Target, a DUF4406 domain-containing protein from Dyadobacter: MKKIYISGKITGVPIEQARAKFAEAERILMCSGMDPVNPMKNGLPETASWKEHMVEDIEMLLDCQAILMLSCWRTSKGAKIKKAIAEQMGMEILTFKERNIDQKNSGAIRQS

Starting nanobody, numbered sequentially along the chain: QVQLVESGGGLVQAGGSLRLSCAVSGRTFNIYIVGWFRQAPGKEREFVATIKWSNGRTLYADSVKGRFTISRDTAKNMVFLQMNSLKIEDTALYYCAVLEKRGPGAFTIPETYNYWGQGTQVTVSS

Predicted complex (target, then binder):
């Protein structure tokens, strides 16, 4: 099963809003027969520093075959760094609007 | 099938040091994280430190940062907790615990862990 890292903005977003956005992406990937990797579940306490989160999240990313860029990524330093790592590692770069994932989840994905 | 045995506890004066050991035995070749937790009388079990088995990366509770050091010996399946500058507040029963693989639970929550030792008592006197 293909492991897909979910990347998007977490810092500066209300935490419950971020959790919901990542959980939705997680559900869509699972419905498409993929193995989602959700950094909101990285095991660290909420009090962990940005650096601690980045180190844990990069470790999780490096175990994946692809990165899914949520639409909010462009305003996130962390997501930009993870995208750059994924590109240099030769990972597939995904969005919801252009992959076979959309066809398997025909009611779940919206182009914005 | 998996046994964790803590040792090295004892009585020590405030400002002193102790080194705890945790030996993991049985058929434990799936160790993801080993953690130390502690429980003072009448209190809930609380997180102290964790170490990832594969790369040695650590996480510490704020109350012990700079004073405690967790380490591991993967060849002997042992984990250590070096405790320096001990305070009376560090008095507790200290447990080691093993997490076999990543799941949804936080590393700081006792319920995340699959296996537990019986504990070793640390008592810090003034």
């Amino acid at each position: 099963m293909k492991k897909i890292y979910i990347s998007g903005k977490i810092t500066g977003v209300p935490i419950e809003q971020a959790r919901a956005k990542f959980a939705e992406a997680e559900r869509i990937l699972m419905c498409s027969g993929m193995d989602p990797v959700n950094p909101m579940k990285n095991g660290l306490p909420e009090t962990a520093s940005w650096k601690e989160h980045m180190v844990e999240d990069i470790e999780m990313l490096l175990d994946c075959q692809a990165i899914l860029m949520l639409s909010c990524w462009r305003t996130s330093k962390g997501a930009k760094i993870k995208k750059a790592i994924a590109e240099q590692m030769g990972m597939e770069i995904l969005t919801f609007k252009e992959r076979n994932i959309d066809q398997k989840n025909s009611g779940a994905i919206r182009q914005s | 099938q998996v046994q964790l045995v803590e040792s090295g506890g004892g009585l020590v004066q405030a400002g002193g040091s102790l080194r705890l050991s945790c030996a993991v035995s049985g058929r434990t070749f799936n160790i993801y994280i080993v953690g130390w937790f502690r429980q003072a009388p009448g209190k809930e079990r609380e997180f102290v430190a964790t170490i990832k088995w594969s790369n040695g990366r650590t996480l510490y509770a704020d109350s012990v940062k700079g004073r405690f050091t967790i380490s591991r010996d993967t060849a002997k399946n042992m984990v250590f907790l070096q405790m320096n500058s001990l305070k009376i507040e560090d008095t507790a029963l200290y447990y080691c615990a093993v997490l076999e693989k990543r799941g949804p639970g936080a590393f700081t929550i006792p319920e995340t862990y699959n296996y537990w030792g019986q504990g070793t008592q640390v008592t810090v006197s003034s």

All structures and binding outcomes here were predicted by computation, and none was measured.

## Design 1: p.Pro104Asp

The mutation p.Pro104Asp replaced a proline in the binder's CDR3 that had no stable contact with the target. With it introduced, the predicted verdict for binding was improvement over the starting nanobody. Asp104 lay against target Lys41 and formed a salt bridge with it, so the gain probably came from giving an idle position a complementary charge. This design became the current lead.

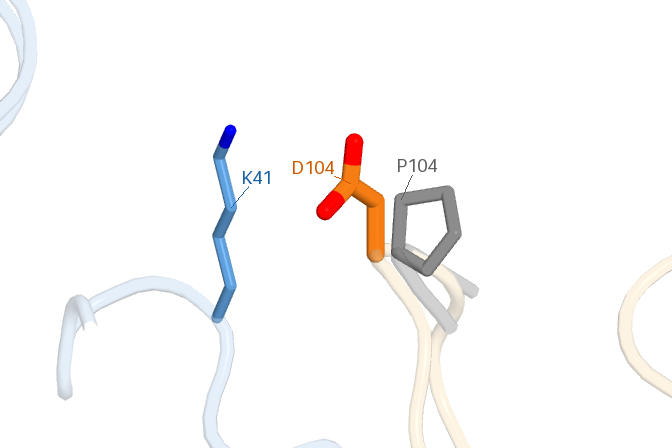
The p.Pro104Asp site with target Lys41, showing the old side chain in gray, the new one in orange and the target in blue. These views use one predicted model apiece and draw its polar contacts as dashes; the discussion ignores those that don't recur across predictions.

## Design 2: p.Arg57Asn

In CDR2, p.Arg57Asn removed an arginine that rested on target Val55 and formed salt bridges with target Glu56 and Glu59. The variant's predicted affinity decreased relative to the current lead. Asn57 only grazed Val55, and a new hydrogen bond from binder Tyr32 to Glu56 apparently could not make up for the lost charge pairing.

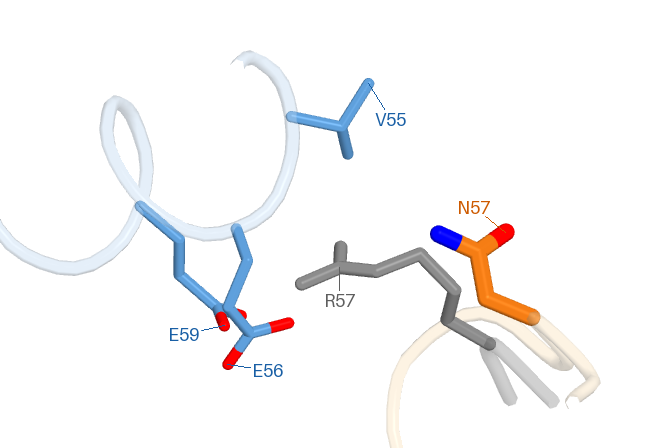
The p.Arg57Asn site with target Val55, Glu56 and Glu59.

## Design 3: p.Arg57Trp

With p.Arg57Trp, a bulky aromatic replaced the same arginine beside target Val55, Glu56 and Glu59. The model suggested that this left affinity far lower than the current lead's. No reliable bound arrangement emerged, so the cause was uncertain, but a rigid, uncharged ring may have been hard to fit where a flexible cation had been.

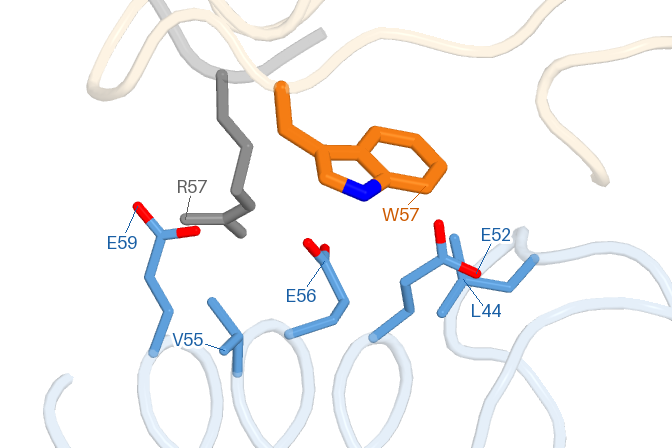
Close-up of p.Arg57Trp with target Leu44, Glu52, Val55, Glu56 and Glu59.

## Design 4: p.Phe107Ser

The CDR3 mutation p.Phe107Ser shrank a residue that lay against target Gly43 and shared a backbone-to-backbone hydrogen bond with it. The computed verdict for binding was severe impairment, and the binder could not be placed with confidence. Glycine leaves its backbone exposed for a flat ring to cover, which serine was probably too small to do.

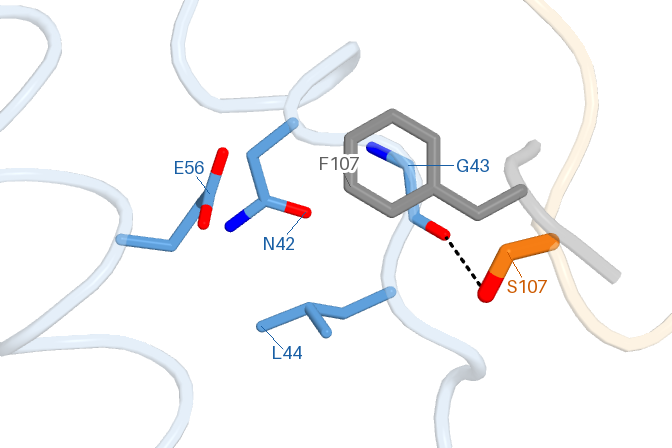
The p.Phe107Ser site with target Asn42, Gly43, Leu44 and Glu56.

## Design 5: p.Tyr32Gln

In CDR1, p.Tyr32Gln replaced a tyrosine that only brushed target Glu56 and Glu59. The variant's modelled affinity fell far below the current lead's, with no dependable picture of the complex. Such faint contacts did not explain so large a loss, though the ring may have supported the binder's own loops.

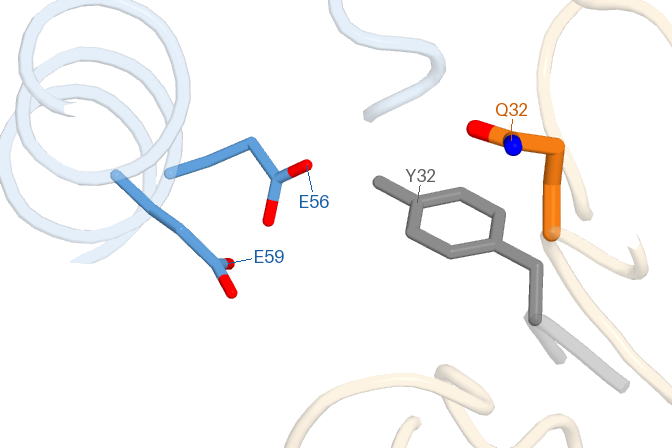
Close-up of p.Tyr32Gln with target Glu56 and Glu59.

## Design 6: p.Arg102Ile

The mutation p.Arg102Ile removed a CDR3 arginine that hydrogen-bonded to the target's Asn42 backbone, formed a salt bridge with its Glu56 and leaned on its Met60. The model suggested that this left affinity much lower than before. It gave no trustworthy complex, plausibly because a short, branched hydrocarbon could supply neither polar interaction.

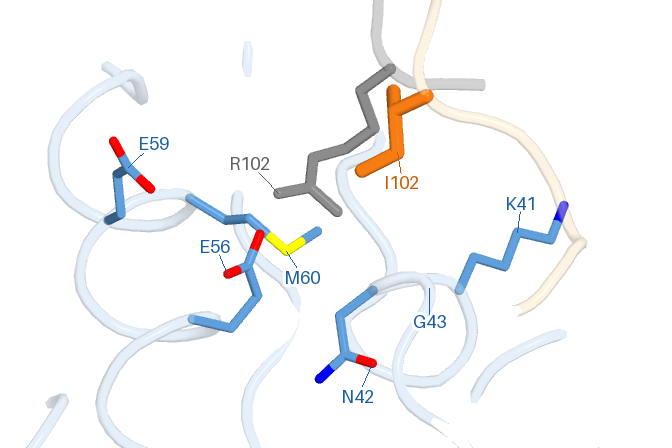
The p.Arg102Ile site with target Lys41, Asn42, Gly43, Glu56, Glu59 and Met60.

## Design 7: p.Phe107Leu

With p.Phe107Leu, the binder's ring over target Gly43 became an aliphatic side chain. The predicted verdict for binding was heavy impairment relative to the current lead. The binding geometry was left unresolved, but the result suggested that hydrophobicity alone was insufficient and that the ring's size or flatness mattered.

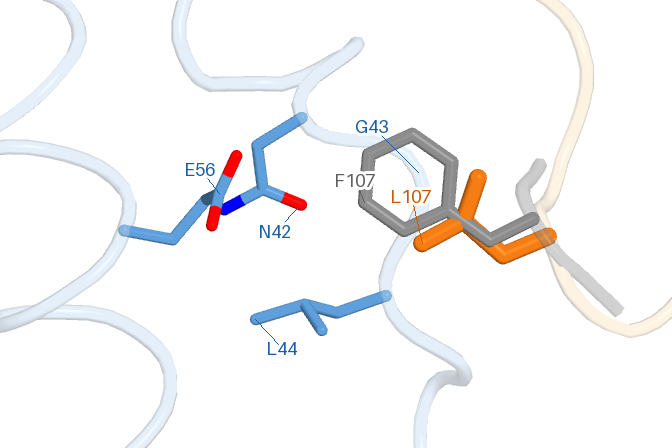
Close-up of p.Phe107Leu with target Asn42, Gly43, Leu44 and Glu56.

## Design 8: p.Ala106Leu

The mutation p.Ala106Leu enlarged a CDR3 alanine that scarcely reached target Gly43. The variant's predicted affinity for the target increased. Leu106 settled against Gly43, and its longer nonpolar side chain probably covered more of that loop. This design, carrying both Asp104 and Leu106, became the current lead.

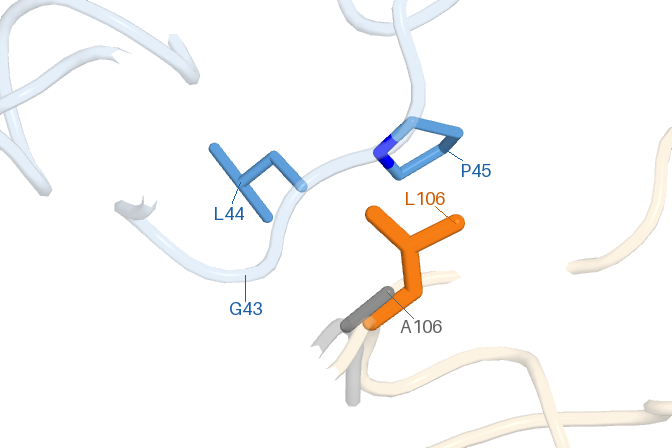
The p.Ala106Leu site with target Gly43, Leu44 and Pro45.

## Design 9: p.Arg102Tyr

In p.Arg102Tyr, a phenol replaced the binder arginine that engaged the target's Asn42 backbone, Glu56 and Met60. The model put affinity far below that of the current lead and found no convincing placement for the binder. Tyrosine could donate a hydrogen bond, but it lacked the positive charge that Glu56 presumably favored.

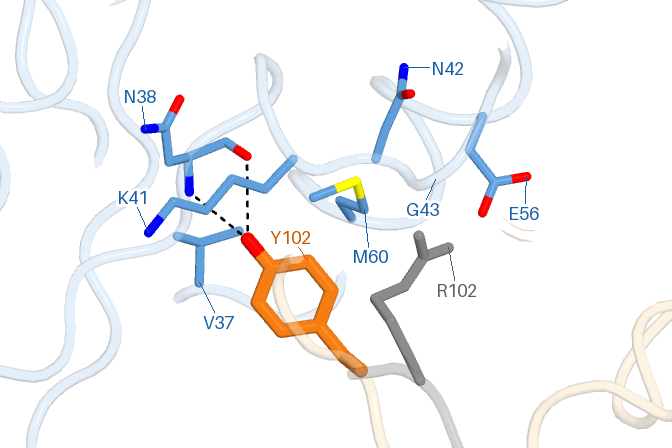
Close-up of p.Arg102Tyr with target Val37, Asn38, Lys41, Asn42, Gly43, Glu56 and Met60.

## Design 10: p.Arg102Trp

The mutation p.Arg102Trp put a still larger ring in place of the arginine contacting target Asn42, Glu56 and Met60. The computed verdict for binding was major impairment, and the complex could not be modelled reliably. Extra nonpolar surface, although it might have suited methionine, seemed no substitute for a charged tip on a flexible chain.

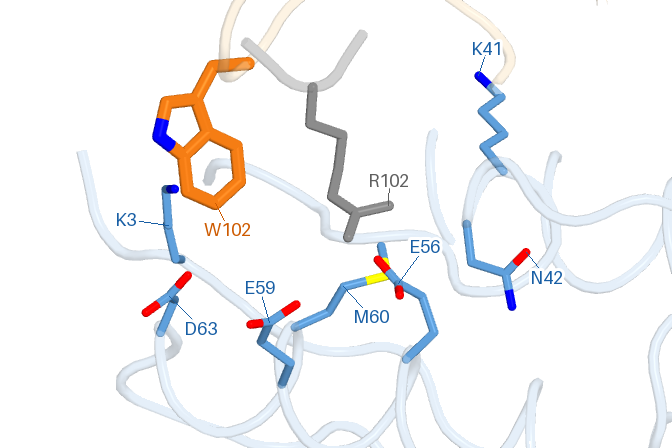
The p.Arg102Trp variant laid onto the earlier design's pose, with target Lys3, Lys41, Asn42, Glu56, Glu59, Met60 and Asp63.

## Design 11: p.Tyr32Phe

With p.Tyr32Phe, the binder tyrosine at the fringe of target Glu56 and Glu59 lost only its hydroxyl. The variant's expected affinity increased. Phe32 made no lasting target contact, so direct interactions did not explain the gain. Together with the glutamine result, it suggested that the ring was useful, perhaps in shaping the binder, while the hydroxyl was not. Phe32 joined Asp104 and Leu106 in the current lead.

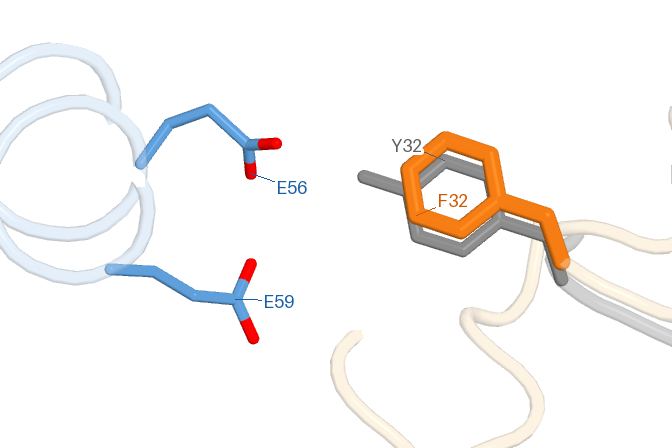
The p.Tyr32Phe site with target Glu56 and Glu59.

## Design 12: p.Thr108Gln

The mutation p.Thr108Gln lengthened a CDR3 residue that sat against target Pro45. The model suggested that this left affinity lower than the current lead's. Gln108 still met Pro45, and binder Leu106 regained a contact with target Gly43 that had lapsed in the current lead. The contacts thus did not account for the loss, though a more flexible side chain may have been costlier to hold in place.

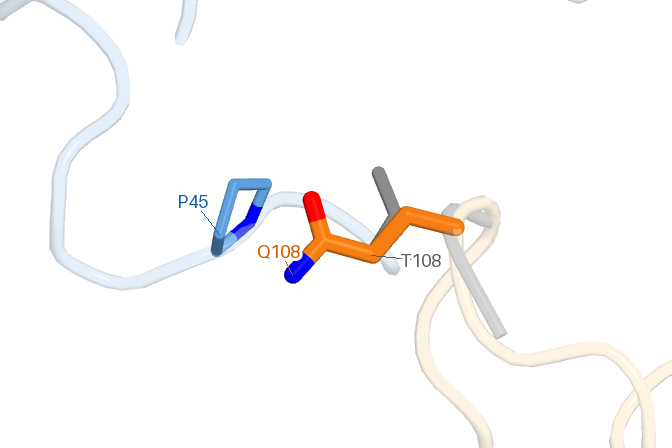
Close-up of p.Thr108Gln with target Pro45.

## Design 13: p.Arg57Gly

In p.Arg57Gly, the binder gave up the side chain that reached target Val55, Glu56 and Glu59. The predicted verdict for binding was impairment. Gly57 held no contact, and its neighbors rearranged: binder Ser54 replaced Asn55 in hydrogen-bonding to Glu59, while binder Lys52 no longer pressed against that glutamate. Binder Leu59 shifted from target Leu44 to Pro45, and binder Arg102 gained packing against Glu56. These adjustments apparently fell short of replacing the salt bridges.

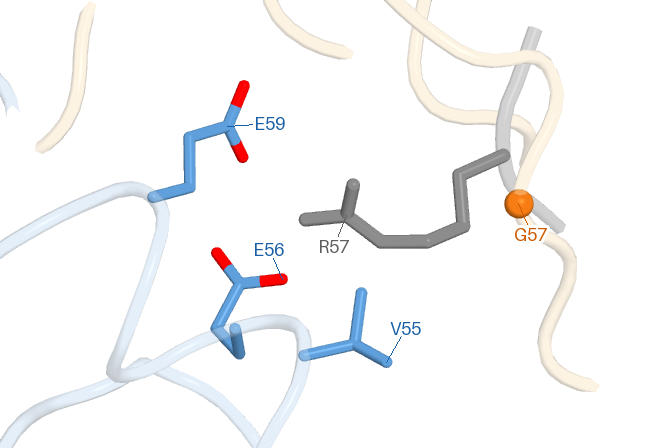
The p.Arg57Gly site with target Val55, Glu56 and Glu59.

## Design 14: p.Arg102Val

The mutation p.Arg102Val put a small branched residue where arginine had spanned target Asn42, Glu56 and Met60. The variant's computed affinity decreased sharply. Val102 had no persistent target contact, probably for lack of both reach and charge. Binder Leu106 picked up contact with target Gly43, but binder Lys52 lost its packing against target Glu59.

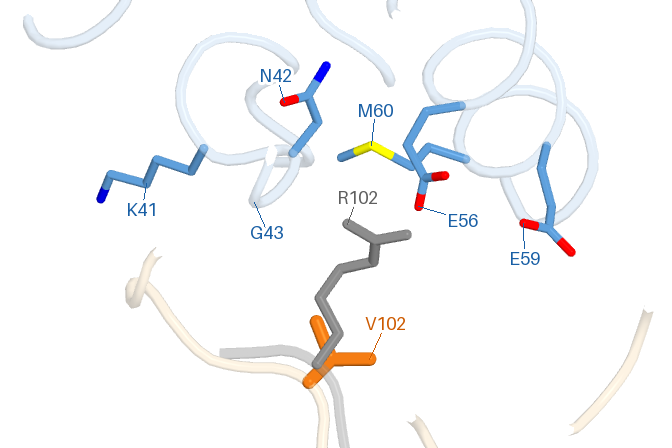
Close-up of p.Arg102Val with target Lys41, Asn42, Gly43, Glu56, Glu59 and Met60.

## Design 15: p.Phe107Arg

The mutation p.Phe107Arg replaced a ring that, in the current lead, covered target Gly43 and Leu44. The model suggested that this left affinity far lower than before. Yet Arg107 kept those contacts and the backbone hydrogen bond to Gly43, adding a hydrogen bond to the target's Asn42 backbone and a salt bridge with its Glu56. Only binder Lys52's packing against target Glu59 was lost, so the contacts explained little. Burying a charge near binder Arg102, which used the same partners, may have cost more than the new bonds returned.

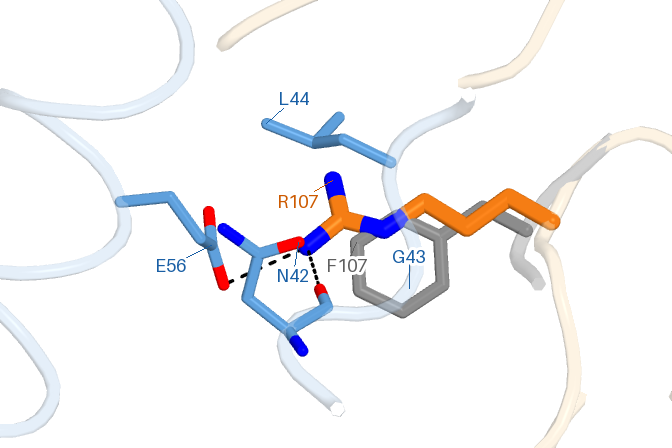
The p.Phe107Arg site with target Asn42, Gly43, Leu44 and Glu56.

## Design 16: p.Arg102Ser

With p.Arg102Ser, a small polar residue replaced the binder's link to target Asn42, Glu56 and Met60. The modelled verdict for binding was severe impairment. Ser102 did not stably touch the target, and binder Lys52 lost its packing against target Glu59, although binder Arg57 gained some against Glu56. Polarity without length or charge appeared inadequate.

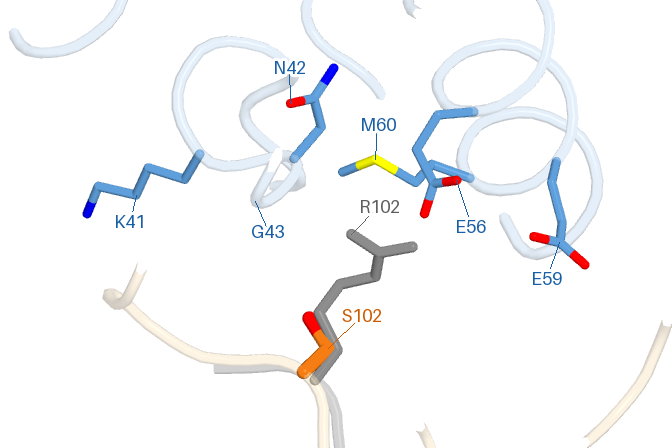
Close-up of p.Arg102Ser with target Lys41, Asn42, Gly43, Glu56, Glu59 and Met60.

## Design 17: p.Lys52Asn

In CDR2, p.Lys52Asn removed a lysine that formed salt bridges with target Glu56 and Glu59 and lay along the latter. The variant's predicted affinity was roughly maintained. Asn52 only skimmed Glu59, while binder Leu59 moved from target Leu44 to Pro45 and binder Leu106 met target Gly43. Binder Arg57 and Arg102 may have supplied enough positive charge on their own. The current lead kept its lysine.

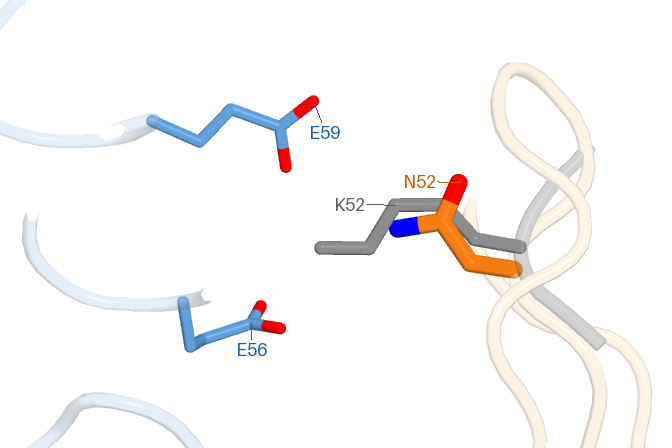
The p.Lys52Asn site with target Glu56 and Glu59.

## Design 18: p.Arg102Gly

The mutation p.Arg102Gly deleted the side chain that contacted target Asn42, Glu56 and Met60. The model indicated affinity far below the current lead's. Gly102 made no stable contact, binder Lys52 lost its packing against target Glu59, and binder Asp104 lost both packing and its salt bridge with target Lys41. Beyond removing arginine's interactions, glycine may have loosened CDR3.

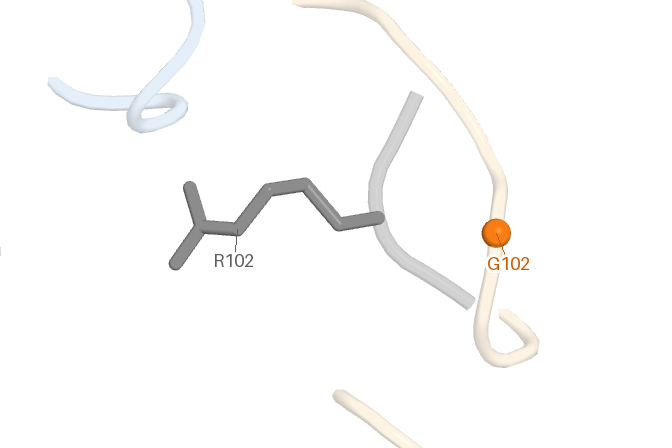
Close-up of p.Arg102Gly with the old binder laid onto the new pose and no target residue near enough to draw.

## Design 19: p.Arg57Asp

With p.Arg57Asp, the binder's charge facing target Val55, Glu56 and Glu59 was reversed. The predicted verdict for binding was impairment relative to the current lead. Asp57 made only glancing contact with Val55, and the hydrogen bond to Glu59 passed from binder Asn55 to Ser54. The loss resembled those with asparagine and glycine, so missing salt bridges were a likelier cause than added repulsion.

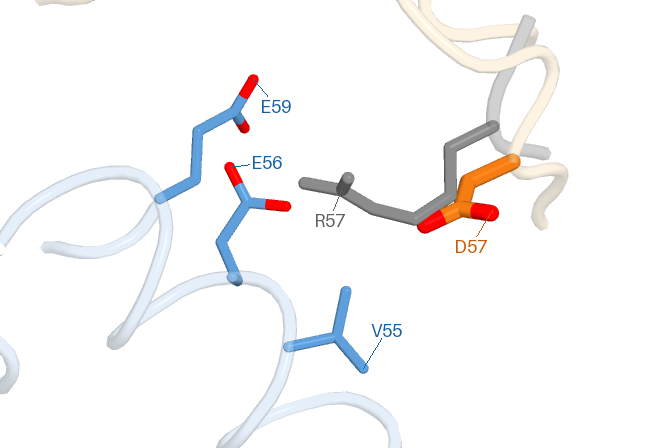
The p.Arg57Asp site with target Val55, Glu56 and Glu59.

## What the predictions favored

The best design overall carried p.Tyr32Phe, p.Pro104Asp and p.Ala106Leu: QVQLVESGGGLVQAGGSLRLSCAVSGRTFNIFIVGWFRQAPGKEREFVATIKWSNGRTLYADSVKGRFTISRDTAKNMVFLQMNSLKIEDTALYYCAVLEKRGDGLFTIPETYNYWGQGTQVTVSS

Its predicted binding was far better than the starting nanobody's, although confidence in the modelled interface was only moderate.

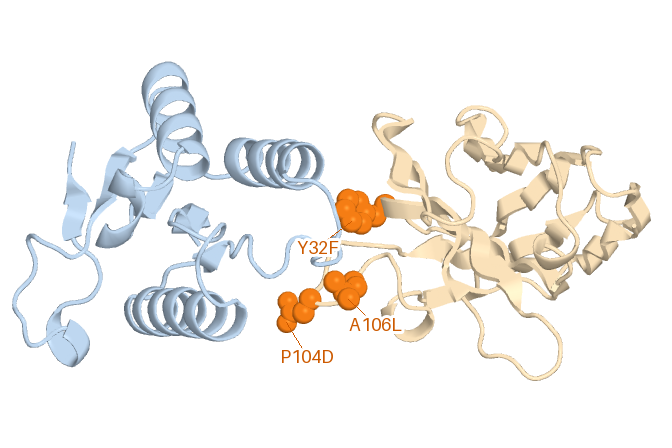
The whole final complex, with the target in pale blue, the binder in pale orange and the side chains from p.Tyr32Phe, p.Pro104Asp and p.Ala106Leu as orange spheres.

The predictions favored a binder that brought long, positive side chains to the target's acidic helix around Glu56 and Glu59. Binder Arg102 mattered most here, linking that helix to the target's Asn42 backbone, and every replacement tried was heavily penalized. Binder Arg57 was also preferred over all its substitutes, whereas Lys52 could become asparagine at little predicted cost.

Along the target loop from Lys41 to Pro45, the predictions favored an acid at binder position 104, a larger nonpolar residue at 106, phenylalanine at 107 and compact threonine at 108, although Leu106's contact was not steady in the final complex. At binder position 32, they favored an aromatic ring without a hydroxyl, even with no lasting target contact.

The changes to avoid, by these predictions, were replacing either arginine, removing the ring at 32 or 107, and lengthening Thr108 to glutamine. Extra polar contacts at 107 did not compensate for losing its ring.